The target is an RNA-binding protein from Porphyromonas.

Target sequence: MQKRYPEKIGTVLKEWLEKEADFAEGVYQDKALQLFRKKMAPIAGHIKESSCRHNTLYVRMRSSAMAQMLRENKEQIMQSINEDLNYIAIEDIRIFN

Starting antibody Fv, with heavy (HC) and light (LC) chains each numbered sequentially: VH: EVQLVESGGGLVQPGGSLRLSCAASGYTISDYANNWVRQAPGKGLEWVGMIIPDNGLLRYNQKFKDRFTISVDKSKNTLYLQMNSLRAEDTAVYYCARAKYKGYRSPFQYWGQGTLVTVSS VL: DIQMTQSPSSLSASVGDRVTITCRASKTIRRSLAWYQQKPGKAPKLLIYSASSLQSGVPSRFSGSGSGTDFTLTISSLQPEDFATYYCQQSRGIVYTFGQGTKVEIK

Computed backbone of the complex, before any changes:
Amino acid sequence: MQKRYPEKIGTVLKEWLEKEADFAEGVYQDKALQLFRKKMAPIAGHIKESSCRHNTLYVRMRSSAMAQMLRENKEQIMQSINEDLNYIAIEDIRIFN
Amino acid sequence: EVQLVESGGGLVQPGGSLRLSCAASGYTISDYANNWVRQAPGKGLEWVGMIIPDNGLLRYNQKFKDRFTISVDKSKNTLYLQMNSLRAEDTAVYYCARAKYKGYRSPFQYWGQGTLVTVSS
Amino acid sequence: DIQMTQSPSSLSASVGDRVTITCRASKTIRRSLAWYQQKPGKAPKLLIYSASSLQSGVPSRFSGSGSGTDFTLTISSLQPEDFATYYCQQSRGIVYTFGQGTKVEIK
């Protein structure tokens, strides 16, 4: 749909679209977390917990060795997830042990 | 492949109006964020605004909000920038740019060649 | 609006030099930062996004780092084709903003 009077309609539509954008971010962050868990399935026993908020995956590992291995691969993991989603869902992975 | 071609630039007097076009090919314009960015001669880049036609998201740099309007014609796969009440400081090369990924916060992967707007008496 | 300040405004360097450009945001932008290269008469080219992710086709001598407010673009060994102006850009705010640019010139 093409907009003819963006300034008059724009304020109300902007508020609605900002709420829709916030919802879309939450959906993609949930998808990113699920995709992370799927990709990490072979080492799931080494992951104590994981969550995603504010475009950041938070991962608690059961051992320092596994945490370091994950840190060494975090760029490839992030790029793989975002490419699969065609959306920048995550910008960082924070890893704790 | 993905291409963006700006047109409609030219010389205009202060207070005048001009509509820029950005013809997109190699993708469906309604699927991605489409941005306008300008660059005054010898100066840096300045974001003008964007539209994601698929969900109607429309954002402007507040500096231009009252004078510039971004729109899309989906049937022509074309992005527009309507500029009103032009001033000398609006003299710049105007680029259209498409986001790398869907949604907002995505960087600009594809750019047109730019079209020059000169506002002078 | 979130202001982006680049340092330096310009620099002179020789082929083979390590070049570092910094970008500072007036508010946290987490990692929502991109770097672009622009040559005279050309449109900008995306180099780095999400602070550190290398765009496809960009040589590995380019790298980005940082989060929050302080960010760095590094060229590990400057090549003749790298003489250009570099811009950072934040996309965390509702209004996107660019740094003022850093011109890298032949010494």

All structures and binding effects here are computed predictions, and none has been measured.

Problem: What happens with HC L57I, in CDR-H2?

Solution: The swap is expected to help. Leucine only grazes L17 in a target helix, whereas isoleucine packs against it, perhaps because branching nearer the backbone positions its hydrophobic surface better. This variant becomes the reference, the design on which swaps are made and judged.

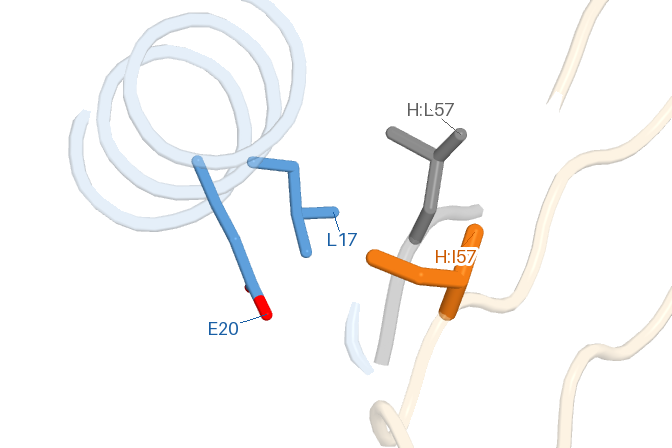
HC L57I, with the old side chain gray, the new one orange and target L17 and E20 blue. The close-ups each come from a single predicted structure, whose polar contacts are dashed; the text follows the consensus of the predictions, so the two can differ.

Problem: How does HC Y32D/G103A, in CDR-H1 and CDR-H3, fare?

Solution: It is predicted to be very harmful. In the reference, HC Y32 hydrogen-bonds to target N86, and HC G103 brushes target Y87. The variant cannot be placed reliably on the target, so neither swap can be singled out.

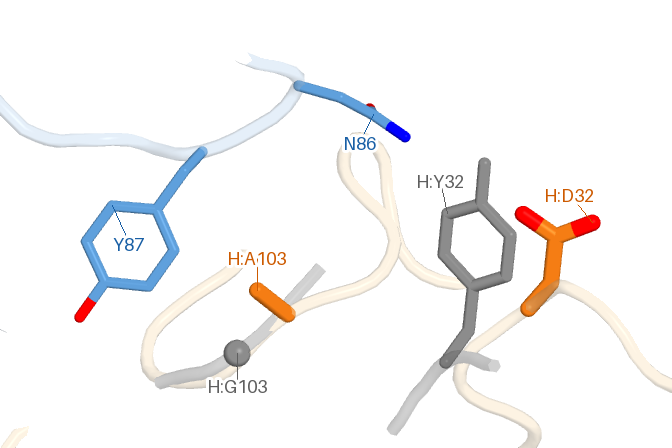
HC Y32D/G103A with target N86 and Y87.

Problem: What comes of removing a hydroxyl from CDR-L3 with LC Y96F?

Solution: This is predicted to be harmless, though no improvement, so the reference stays. Neither ring makes a lasting target contact. Elsewhere, HC Y101 gains packing against target N82 and HC P107 against target I88, possibly offsetting HC R105's loss of its bonds to target E91 and the I88 backbone.

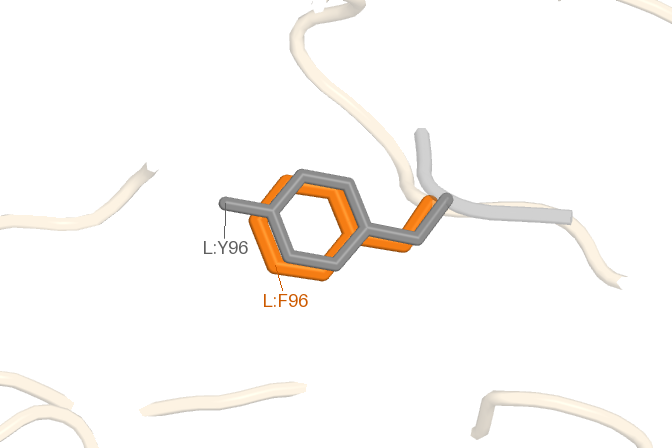
LC Y96F, with no target residue near enough to draw.

Problem: Does the framework swap LC Y49K matter?

Solution: It is expected to hurt and is dropped. Tyrosine lightly touches target Q79 and I88, while lysine reaches only Q79, and HC I57 loses its packing against target L17. A charged chain may be a poorer neighbor than a ring for the hydrophobic I88.

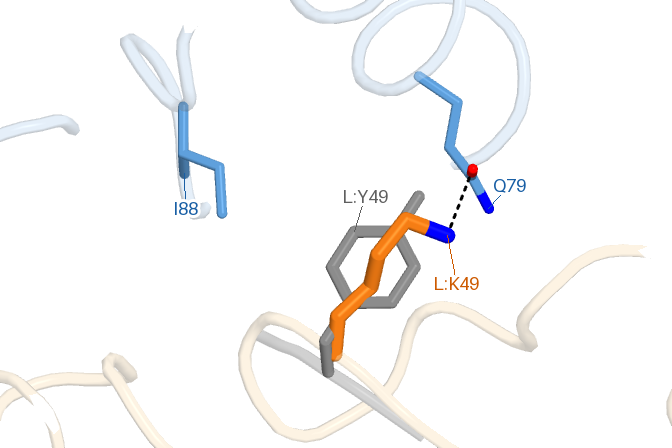
LC Y49K with target Q79 and I88.

Problem: What does HC N55M/Y101D do, in CDR-H2 and CDR-H3?

Solution: The pair is expected to hurt badly. Aspartate still lies against target N86, Y87 and I88 and adds a hydrogen bond to the I88 backbone, but loses tyrosine's contacts with target E83. Methionine merely skims target L17 and A24. Despite some new packing elsewhere, HC I57 no longer packs against target L17, and HC R105 loses its bonds to target I88 and E91. An acid may be unwelcome beside so many target glutamates.

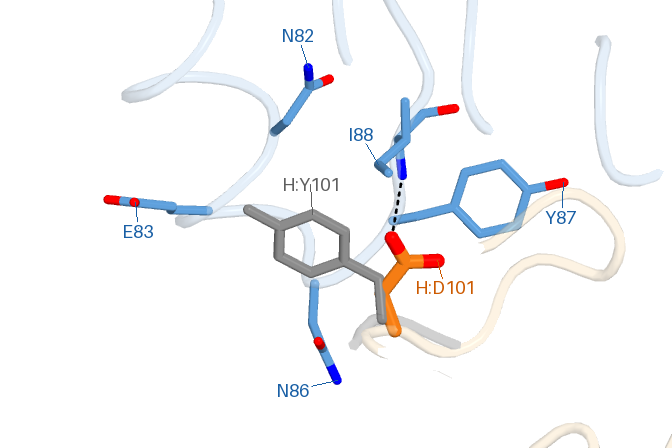
HC Y101D with target N82, E83, N86, Y87 and I88.

Problem: How does HC K102S/G103D in CDR-H3, with LC L54Q in CDR-L2, compare?

Solution: It is predicted to be harmful and is set aside. Serine keeps lysine's backbone hydrogen bond to target N86 and adds another. Aspartate packs against target Y87 and I88 and bonds to the I88 backbone, while glutamine, like leucine, grazes target Q79. HC I57 loses its packing against target L17, but the contacts are mostly gains and do not readily explain the result.

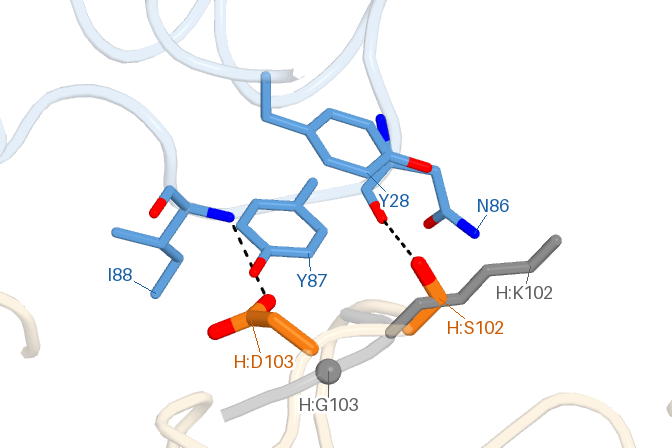
HC K102S/G103D with target Y28, N86, Y87 and I88.

Problem: What follows from HC Y32G/S106Y with LC Y49L?

Solution: These swaps are expected to hurt greatly, and no dependable binding pose emerges. Glycine removes the side chain that bonds to target N86. The other swaps alter residues that lightly touch target I88, where a bulky tyrosine in CDR-H3 might cause crowding.

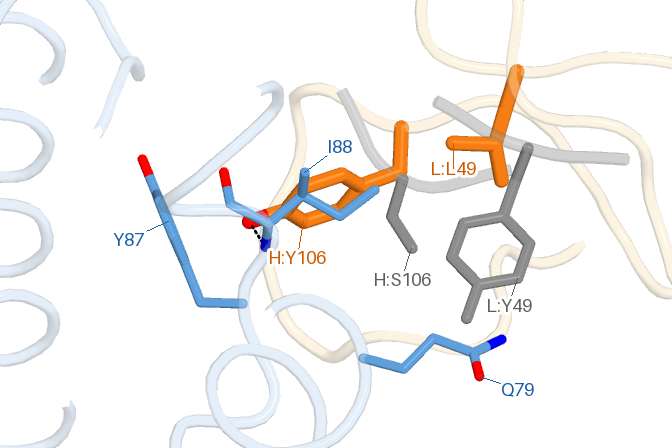
HC S106Y and LC Y49L with target Q79, Y87 and I88.

Problem: What is the effect of LC R30Y/I94K, in CDR-L1 and CDR-L3?

Solution: The pair is predicted to be helpful and joins the reference. Tyrosine rests against target H54 as arginine did. Lysine replaces isoleucine's packing against target E18 with a salt bridge, while LC S53 stops packing against target Q79. Pairing opposite charges plausibly explains the gain, though neither swap is tested alone.

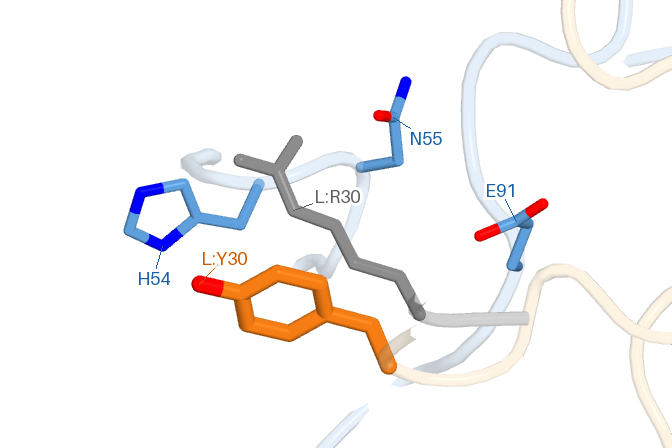
LC R30Y with target H54, N55 and E91.

Problem: How does HC G103Y/Y104L with LC S53G turn out?

Solution: It is predicted to be very harmful, leaving the placement of the antibody uncertain. The variant adds bulk near target Y87, removes the HC Y104 ring from target A21 and E25, and deletes the CDR-L2 hydroxyl that bonds to target E75. Any of these could contribute.

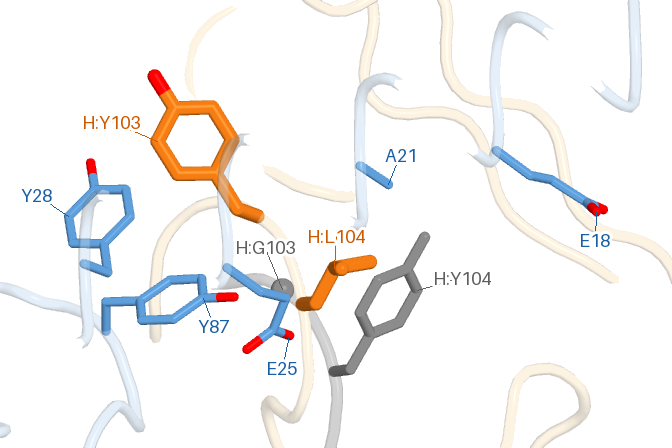
HC G103Y/Y104L with target E18, A21, E25, Y28 and Y87.

Problem: What about HC L58P with LC S53D/R92M?

Solution: This combination is expected to hurt severely. With no trustworthy model of the complex, the causes are inferred. Aspartate may repel target E75, and methionine cannot reproduce LC R92's hydrogen bond to target N55 and salt bridge to target E91. HC L58 has no consistent target contact, but proline could distort CDR-H2.

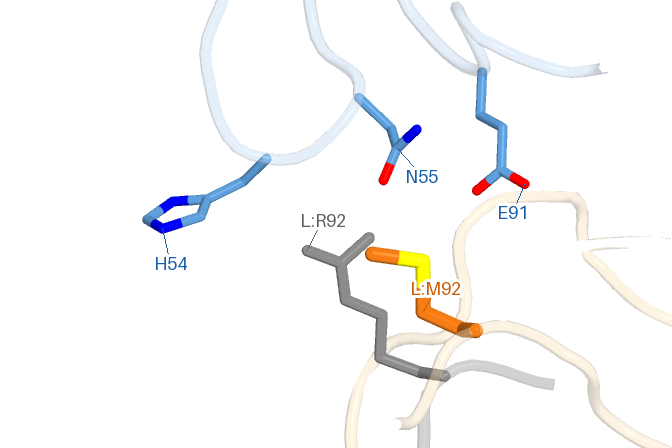
LC R92M with target H54, N55 and E91.

Problem: Where does HC I57L with LC S50I/R92Y leave the design?

Solution: It is predicted to be harmless, and the reference is unchanged. Leucine keeps packing against target L17 and E18 but not A21. LC I50, in CDR-L2, adds target I88 to serine's contact with E91. LC Y92 gives up both of arginine's bonds, and LC Y30 loses its packing against target H54. The new hydrophobic contact may compensate.

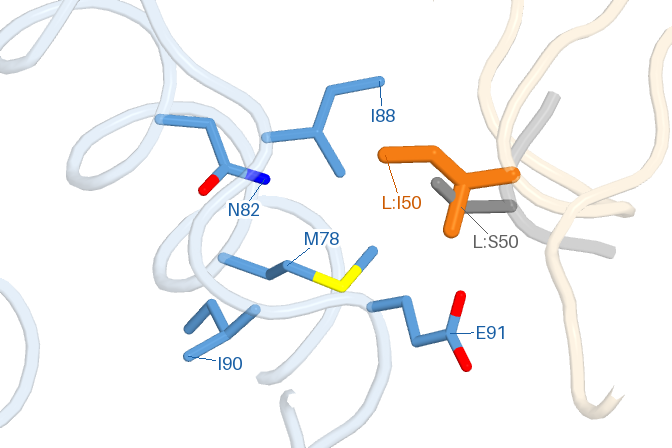
LC S50I with target M78, N82, I88, I90 and E91.

Problem: Does HC P53L, in CDR-H2, make a difference?

Solution: It is expected neither to help nor to hurt, and is not kept. Neither residue steadily touches the target, and the loop apparently manages without proline's rigidity.

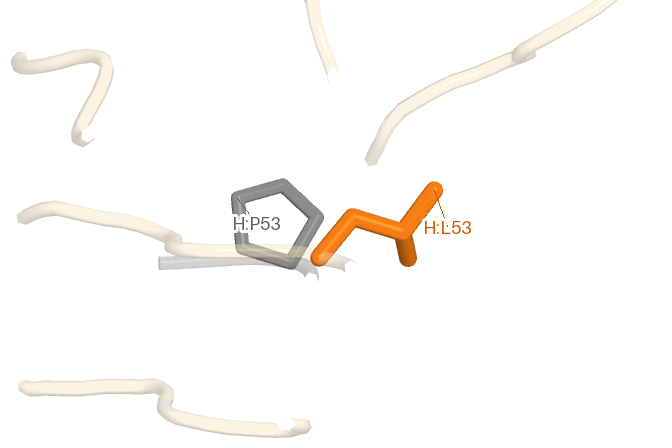
HC P53L, with no target residue within drawing range.

Problem: What results from HC I57L/R59D/G103E?

Solution: The variant is predicted to be highly harmful and has no reliable pose. HC R59, in CDR-H2, forms a salt bridge with target E18, so aspartate could turn attraction into repulsion. Glutamate adds another acid near target Y87, and leucine reverses an earlier gain, so the blame cannot be apportioned.

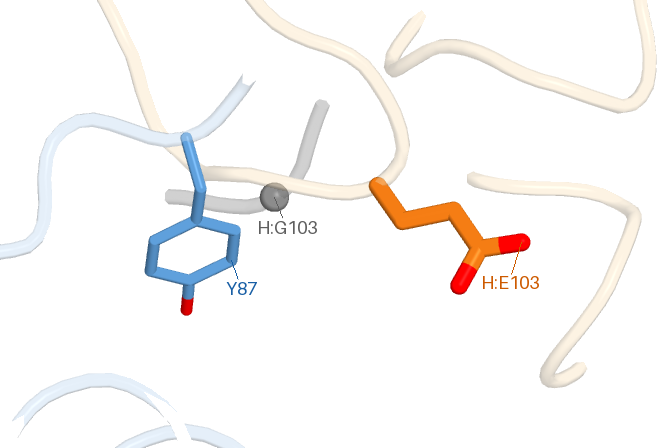
HC G103E near target Y87, with the variant laid onto the earlier design's pose.

Problem: How does LC G93S, in CDR-L3, fare?

Solution: The swap is predicted to be harmless but is not adopted. Like glycine, serine makes no persistent target contact, so its hydroxyl seems to add nothing.

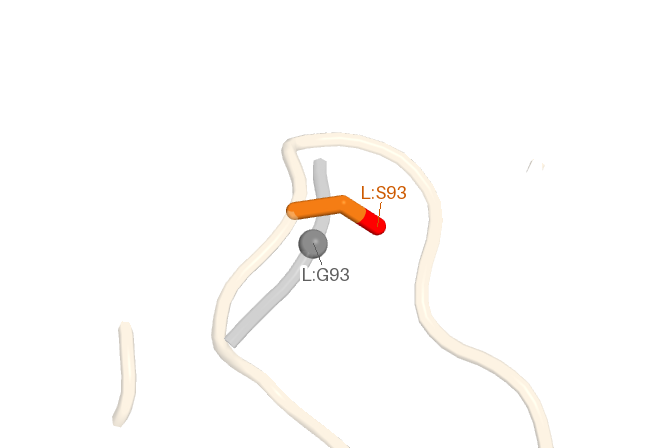
LC G93S, with no target residue close enough to show.

Problem: What does HC I57F/G103L/Y104F do?

Solution: Overall it is predicted to be harmless, so the reference stands. HC F57 covers target L17, E18 and A21 as isoleucine does, and HC L103 packs against target Y28 and Y87, suggesting that glycine is not essential here. In exchange, HC F104 keeps target A21 but loses E25, and the hydrogen bonds from HC Y32 to target N86 and HC Y101 to target E83 disappear.

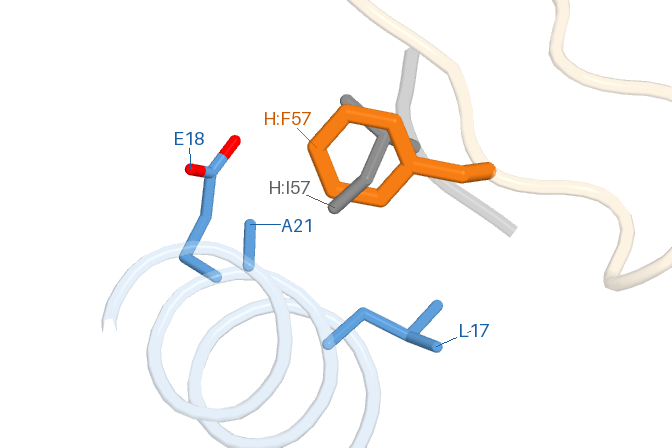
HC I57F with target L17, E18 and A21.

Problem: What happens with HC K100E/Y104R plus LC R31L?

Solution: Together they are expected to hurt a great deal, and the model settles on no convincing complex. LC R31, in CDR-L1, forms a salt bridge to target E75 and bonds to the target E91 backbone, which leucine's side chain cannot do. The CDR-H3 swaps, reversing a charge near target N86 and removing the ring on target A21, may also contribute.

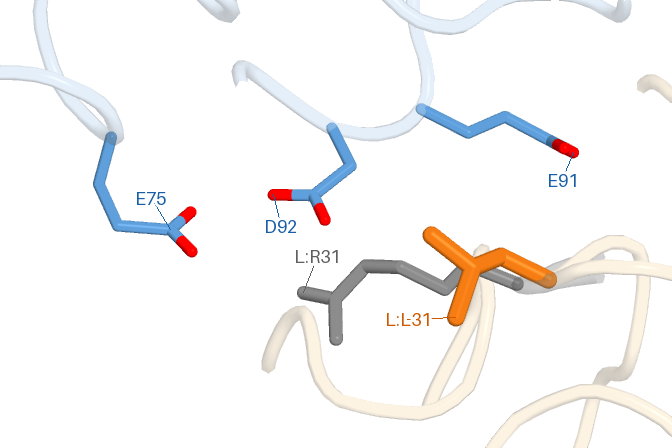
LC R31L with target E75, E91 and D92.

Problem: What is the effect of HC N55K?

Solution: It is predicted to be harmless, without displacing the reference. Lysine, like asparagine, only brushes target L17 and finds no acidic partner. LC Y49 gains packing against target I88, to no evident benefit.

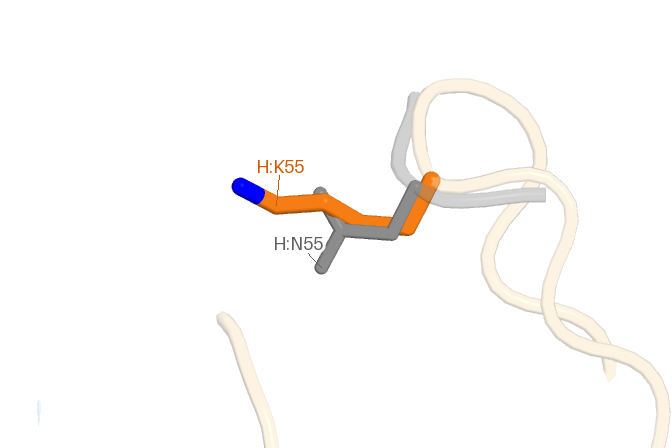
HC N55K, with no target residue near enough to draw.

Problem: How does HC K100L/S106N in CDR-H3, with LC S91Y in CDR-L3, compare?

Solution: It is expected to help and becomes the reference. LC Y91 hydrogen-bonds to target E91, where the shorter serine has no stable contact. HC L100 loses lysine's slight touch on target N86, and HC N106 grazes target I88 as serine did. Elsewhere, HC Y104 bonds to target D22, LC S50 bonds to target E91, and HC P107 packs against target I88. These gains apparently outweigh losing HC Y101's bond to target E83 and LC R92's salt bridge to target E91, though no single swap can be credited.

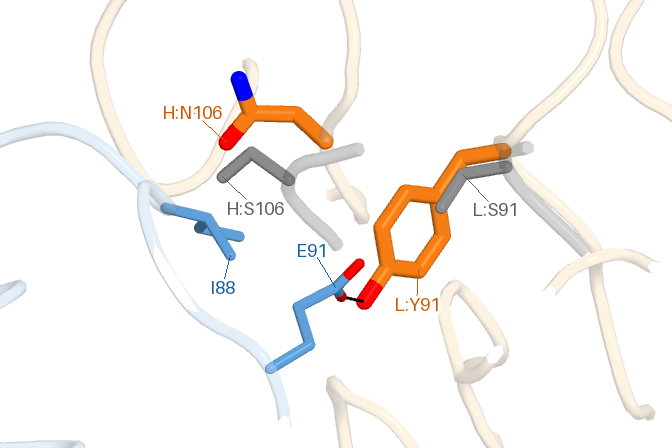
LC S91Y and HC S106N with target I88 and E91.

The best design overall, predicted to be far better than the start, carries HC L57I/K100L/S106N and LC R30Y/S91Y/I94K: VH: EVQLVESGGGLVQPGGSLRLSCAASGYTISDYANNWVRQAPGKGLEWVGMIIPDNGILRYNQKFKDRFTISVDKSKNTLYLQMNSLRAEDTAVYYCARALYKGYRNPFQYWGQGTLVTVSS VL: DIQMTQSPSSLSASVGDRVTITCRASKTIYRSLAWYQQKPGKAPKLLIYSASSLQSGVPSRFSGSGSGTDFTLTISSLQPEDFATYYCQQYRGKVYTFGQGTKVEIK

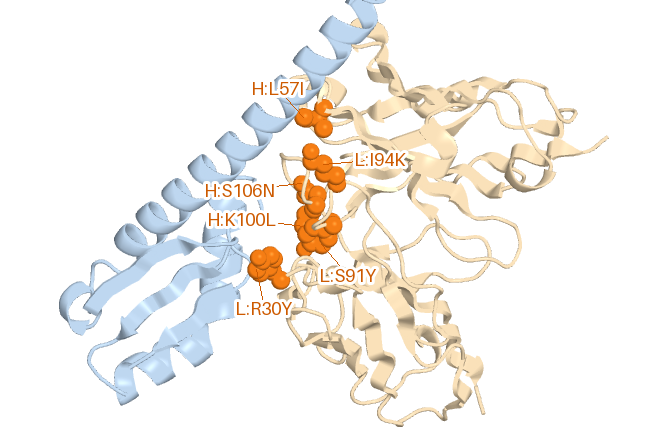
The final complex, with the target pale blue, the binder pale orange and side chains that differ from the start as orange spheres.

Against this target, the predictions favor positive charges and hydroxyls facing its acidic residues. HC R59 and LC K94 pair with target E18, HC R105 with target E25 and E91, and LC R31 with target D92. LC S32, S50 and Y91 hydrogen-bond to target E91, and LC S52 and S53 to target E75.

They also favor hydrophobic packing against target L17 and A21, supplied by isoleucine at HC 57 and an aromatic ring at HC 104. The target loop from N86 to I88 is held by HC Y32, Y101, P107 and the K102 backbone.

The predictions argue against new acidic side chains, since every variant containing one fares worse, although always alongside other swaps. They also disfavor lysine at LC 49 and combinations that strip the ring from HC 32, 101 or 104.